Side chains at the interface of a minibinder and a TIGR03086 family protein

The starting design is a helical minibinder of 64 residues. It lays its second and third helices against a largely helical surface of the target, a TIGR03086 family protein from Acidimicrobiia.

Target sequence: MAEAERSPADDAIAAMALFGEVLSQVDDSHLELETPCPGWDVETLISHVVLGDASVPLLFAGTPLDGKEPVDRSILGKNPMATWRGTALAAIEAFRAPGAMDQEVPHPSGDRPGSVVAKFRLVDVLAHTWDLATAASIPFEIPDDLADAALDFLFPMVDQLRESEYFGDAVEPAEGASAGERFLALVGRQV

Starting binder sequence: SLIEKLKKLLRKKQKKFGDEELARILAILKVIVRYRGEFTDEEFEEAVKQILKIFEKFRKRRRR

The binder's Ile28, Ile54, Phe55 and Phe58 cover a nonpolar patch that includes target Leu51, Pro57 and Leu58. Around it, binder Arg34, Lys57 and Arg61 form salt bridges with target Glu93, Asp72 and Asp66, respectively. All structures and binding outcomes here come from computation, not measurement. Each mutant is compared with the baseline, the best design so far, and mutations always refer to the binder.

If p.Ala47Glu + p.Lys53His is made, the binder is predicted to bind far worse. In helix 3, Ala47 only grazes target Ala82, and Lys53 target Ser74. The mutant has no reliable placement on the target. Glutamate may crowd a small space with charge, but the histidine could also be responsible.

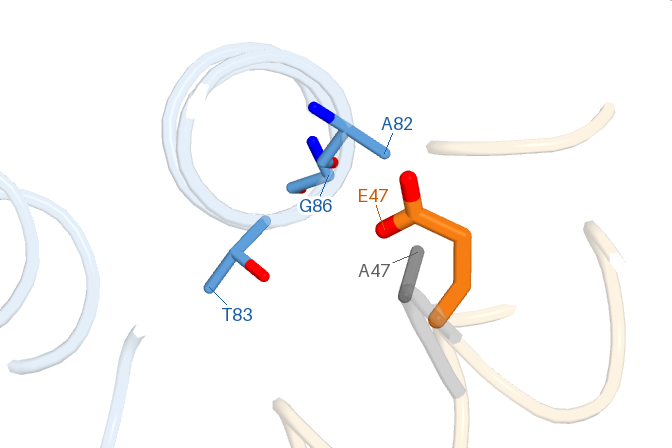
p.Ala47Glu is overlaid on the baseline pose near target Ala82, Thr83 and Gly86, with the old side chain gray, the new one orange and target residues blue. The close-ups each come from a single predicted structure, whose polar contacts are dashed; the text counts only contacts that most of the models share.

Next is p.Arg34Tyr + p.Lys57Leu, with a prediction of greatly reduced binding. Arg34 in helix 2 pairs with target Glu93, while Lys57 in helix 3 pairs with target Asp72 and touches Ile75. Neither replacement is charged, so forfeiting these salt bridges may be why no dependable complex emerges.

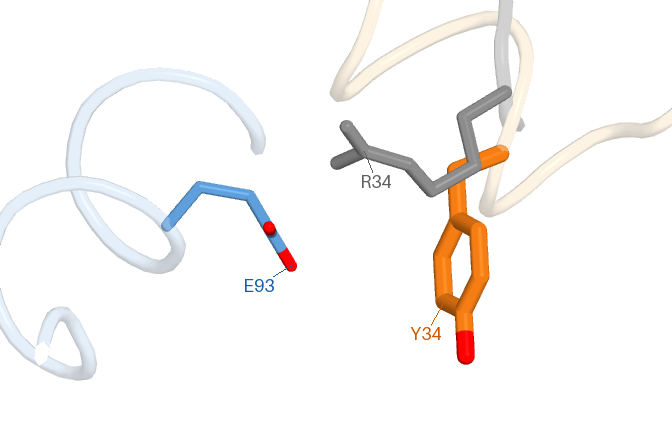
p.Arg34Tyr is overlaid on the baseline pose beside target Glu93.

What p.Arg24Trp + p.Phe58Thr does is sharply reduce predicted binding. Arg24 in helix 2 rests on target Ala61 and hydrogen-bonds to Thr63. Phe58 nestles among target Leu51, Ala54, Ser55, Leu58 and Leu65. The mutant's position is uncertain. Small, polar threonine probably underfills that hollow, although the bulky tryptophan may contribute.

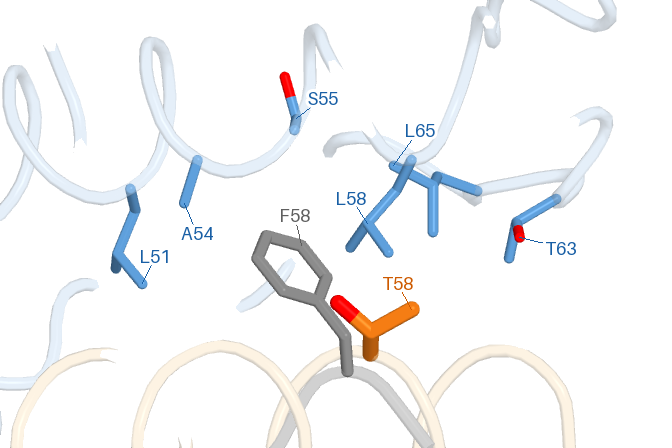
p.Phe58Thr is overlaid on the baseline pose among target Leu51, Ala54, Leu58 and Leu65.

Against the target, the p.Glu43Ala form is predicted to perform far worse than the baseline. Glu43 in helix 3 lies against target Ala82, and with alanine no convincing binding arrangement is found. That modest contact does not explain so large a loss.

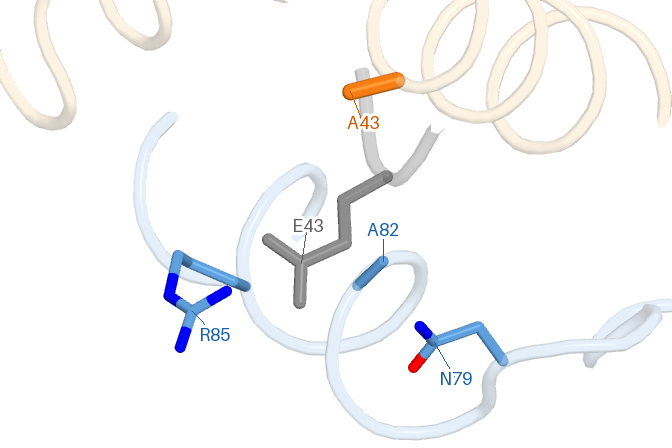
p.Glu43Ala is overlaid on the baseline pose near target Asn79, Ala82 and Arg85.

With p.Glu38Met + p.Phe39Gly, the binder is expected to bind much less readily. Glu38 in helix 2 just brushes target Arg85, whereas Phe39, in the following loop, leans on target Arg85 and Leu89. The mutant cannot be placed with confidence. Glycine removes the ring and may loosen the loop, though its effect is not separated from methionine's.

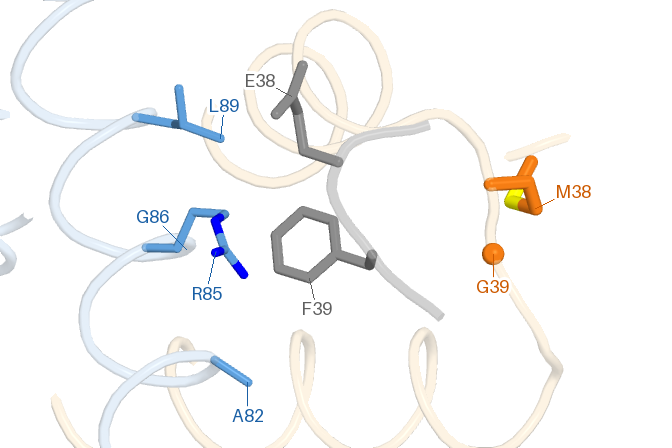
p.Glu38Met + p.Phe39Gly is overlaid on the baseline pose near target Arg85 and Leu89.

If p.Ile28Phe + p.Phe55Val is made, predicted binding stays about the same. Ile28 touches target Pro57, and phenylalanine extends this to target Ala54 and Ala90. Binder Val31 also gains Ala90. Meanwhile, Val55 loses the contact Phe55 makes with target Leu58. Gain and loss may cancel, and the starting design remains the baseline.

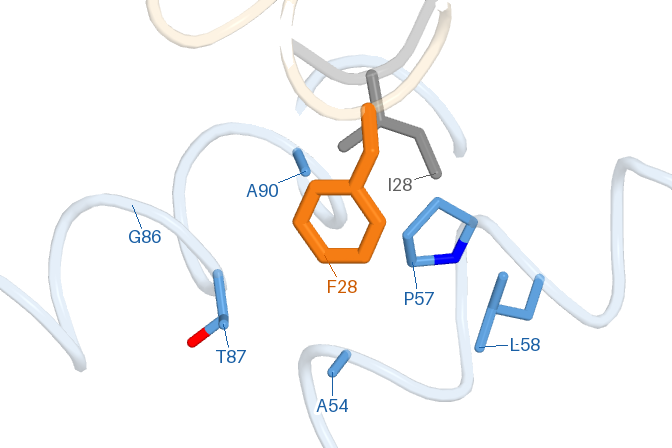
p.Ile28Phe is shown with target Ala54, Pro57 and Ala90.

For p.Phe55His, the prediction is much weaker binding. The ring that meets target Leu58 becomes polar, and no trustworthy pose results. Since valine is tolerated alongside Phe28 without that contact, the trouble may be polarity in a greasy environment more than lost packing.

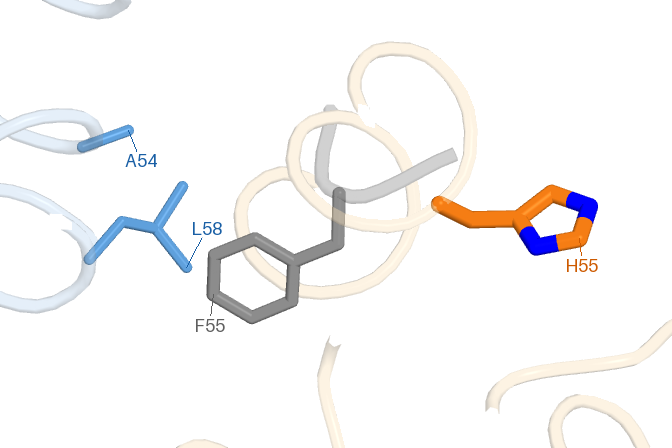
p.Phe55His is overlaid on the baseline pose near target Ala54 and Leu58.

The effect of p.Glu46Lys is a steep drop in predicted binding. Glu46 in helix 3 sits against target Lys78 and hydrogen-bonds to its backbone. The mutant finds no clear docking position. A lysine side chain cannot accept a hydrogen bond as glutamate does, and it may repel the target's lysine.

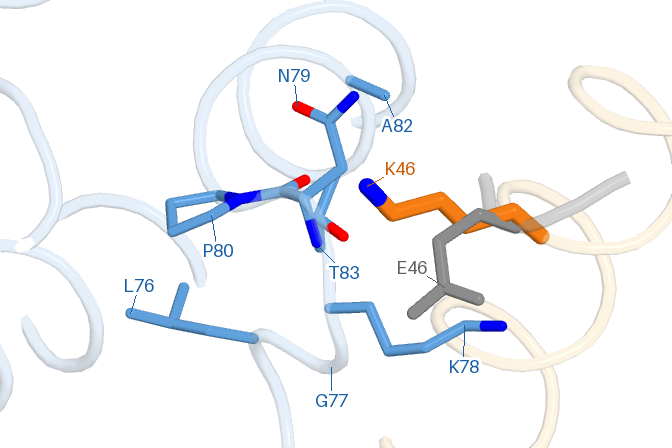
p.Glu46Lys is overlaid on the baseline pose beside target Gly77, Lys78 and Asn79.

The p.Arg61His form is predicted to outperform the baseline. Arg61, in the tail after helix 3, makes a salt bridge with target Asp66. Histidine trades this for a backbone-to-backbone hydrogen bond with Asp66 and packing along target Asp66, Lys68, Glu69 and Pro70. Binder Arg63 also reaches target Pro108. The compact ring seems to seat the tail closely against the target's loop. This mutant becomes the baseline.

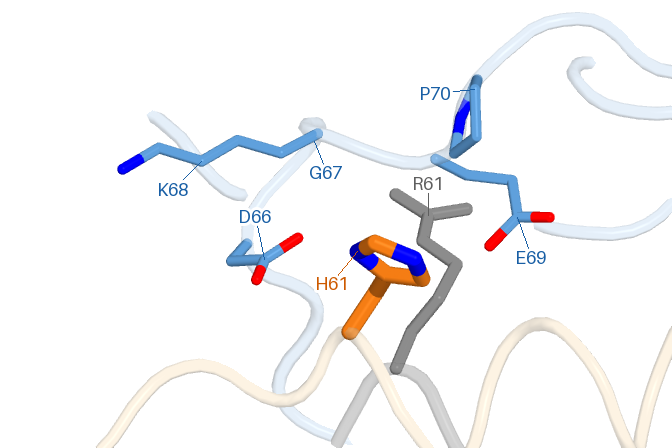
p.Arg61His is shown with target Asp66, Lys68, Glu69 and Pro70.

Given p.His61Tyr + p.Arg63Lys, the binder is expected to bind less readily. Tyr61 keeps the backbone bond to target Asp66 but stops packing against it. Arg63 has a salt bridge to target Asp111, a hydrogen bond to the His107 backbone, and packing on Pro106 and Pro108. Lys63 loses these while staying by target Pro64, Leu65 and Asp66. Arginine's longer, branched tip may matter, but tyrosine could share the cost.

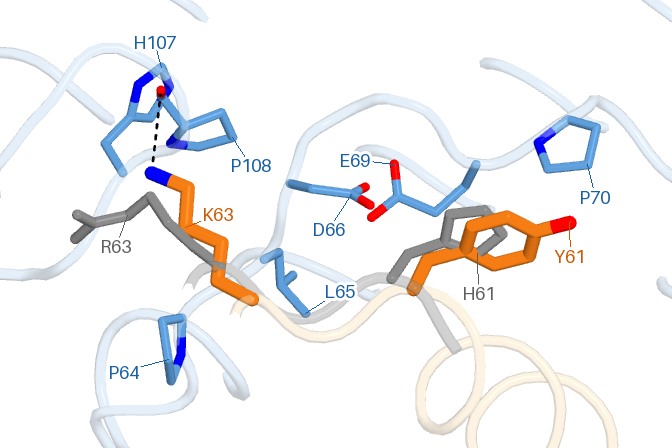
p.His61Tyr + p.Arg63Lys is shown with target Pro64, Asp66, Pro70, His107 and Pro108.

If p.Arg34Lys is made, the binder is predicted to bind about equally well. Lysine preserves the salt bridge with target Glu93, suggesting that either positive side chain serves here. The baseline keeps Arg34.

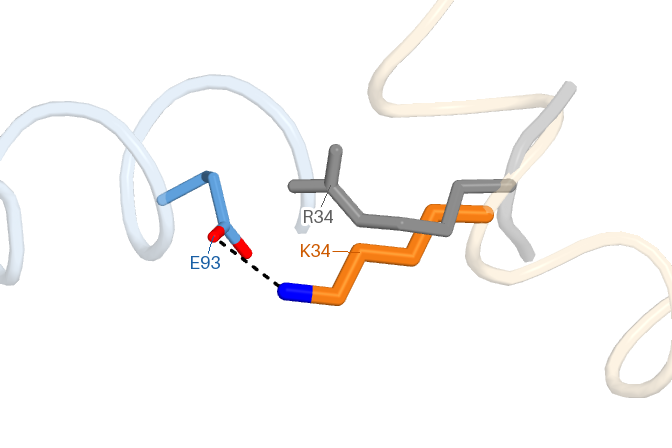
p.Arg34Lys is shown beside target Glu93.

For p.Phe39Ile + p.Arg62Phe, the computed verdict is greatly reduced binding. Phe39 covers target Arg85 and Leu89, and Arg62 in the tail touches target Thr63. The mutant's placement is unresolved. Branched isoleucine may not reproduce a flat ring's fit, or phenylalanine may unsettle the tail.

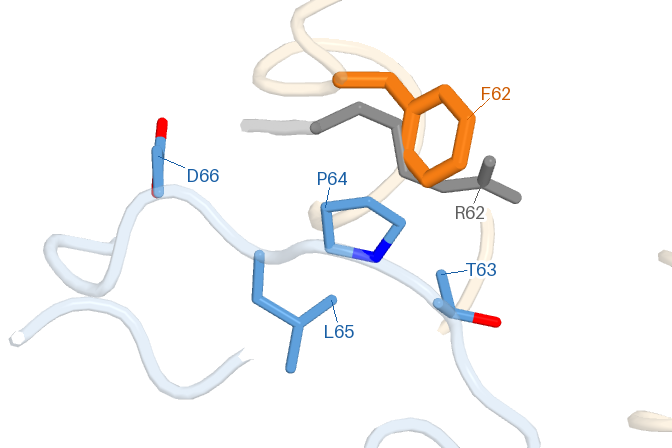
p.Arg62Phe is overlaid on the baseline pose near target Thr63, Pro64, Leu65 and Asp66.

What p.Phe58Leu does is leave predicted binding roughly as it was. Leucine retains target Leu51, Ala54, Leu58 and Glu69 but lets go of Ser55 and Leu65. Binder Phe55 and Arg63 gain some packing, while Ile54, His61 and Arg62 lose some. A sizeable hydrophobic side chain appears sufficient here, even without a ring. The baseline keeps Phe58.

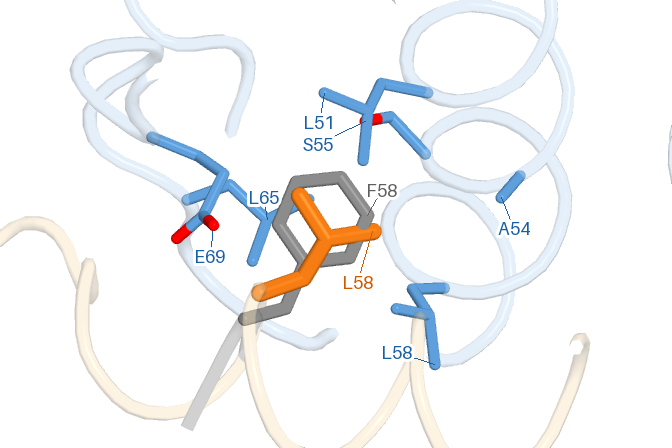
p.Phe58Leu is shown among target Leu51, Ala54, Ser55, Leu58, Leu65 and Glu69.

Against the target, the p.Glu38Leu + p.Arg59Lys form is predicted to do better than the baseline. Where Glu38 hardly meets target Arg85, Leu38 settles against target Leu89. Position 59 in helix 3 has no lasting target contact with either side chain. The added hydrophobic packing is a plausible cause, though neither mutation is tested alone. Both pass into the new baseline.

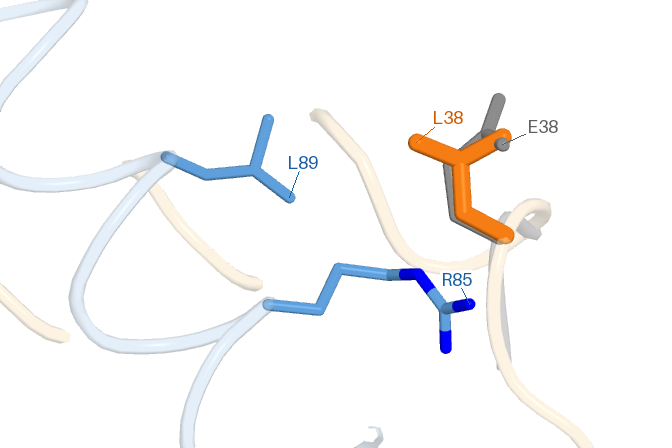
p.Glu38Leu is shown with target Arg85 and Leu89.

With p.Arg34Tyr + p.Phe55Val, the binder is expected to bind far less readily. Arg34 pairs with target Glu93 and Phe55 touches target Leu58, and without them no credible complex forms. Both mutants carrying Tyr34 fare badly while Lys34 is tolerated, which points toward the lost charge. However, Val55 now lacks the Phe28 that may have compensated for it earlier.

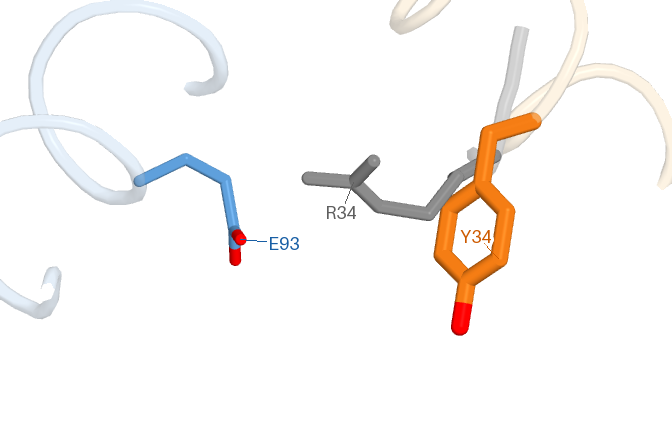
p.Arg34Tyr is overlaid on the current baseline pose beside target Glu93.

The best design carries p.Glu38Leu + p.Arg59Lys + p.Arg61His. It is predicted to bind far better than the start, and its interface is modelled with confidence.

Final binder sequence: SLIEKLKKLLRKKQKKFGDEELARILAILKVIVRYRGLFTDEEFEEAVKQILKIFEKFKKHRRR

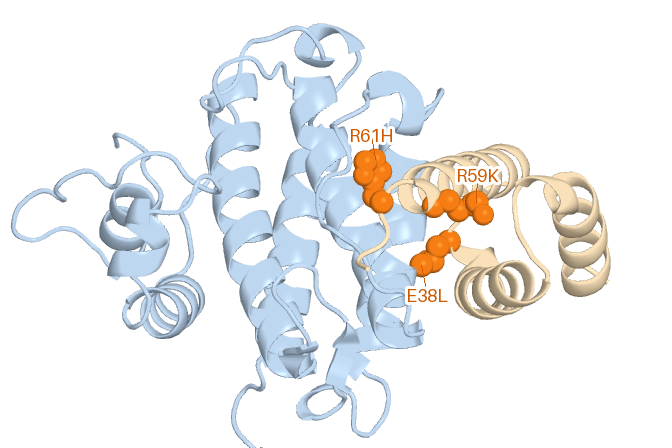
The final complex has the target in pale blue, the binder in pale orange and the side chains that differ from the start as orange spheres.

For this target, the predictions favor nonpolar packing bordered by well-matched polar contacts. Binder position 58 suits phenylalanine or leucine near target Leu51, and position 55 suits phenylalanine against target Leu58. Binder Leu38 and Phe39 cover target Leu89. In the tail, His61 lies along the target loop from Asp66 to Pro70, and Arg63 reaches target Asp111. The predictions also favor arginine or lysine at binder position 34, facing target Glu93, and keeping Glu43 and Glu46.

The clearest things to avoid are alanine at binder position 43, lysine at 46 and histidine at 55. Removing the charge at 34 or 57, replacing Phe39, or putting a small polar residue at 58 also looks unfavorable, though that evidence comes only from paired mutations.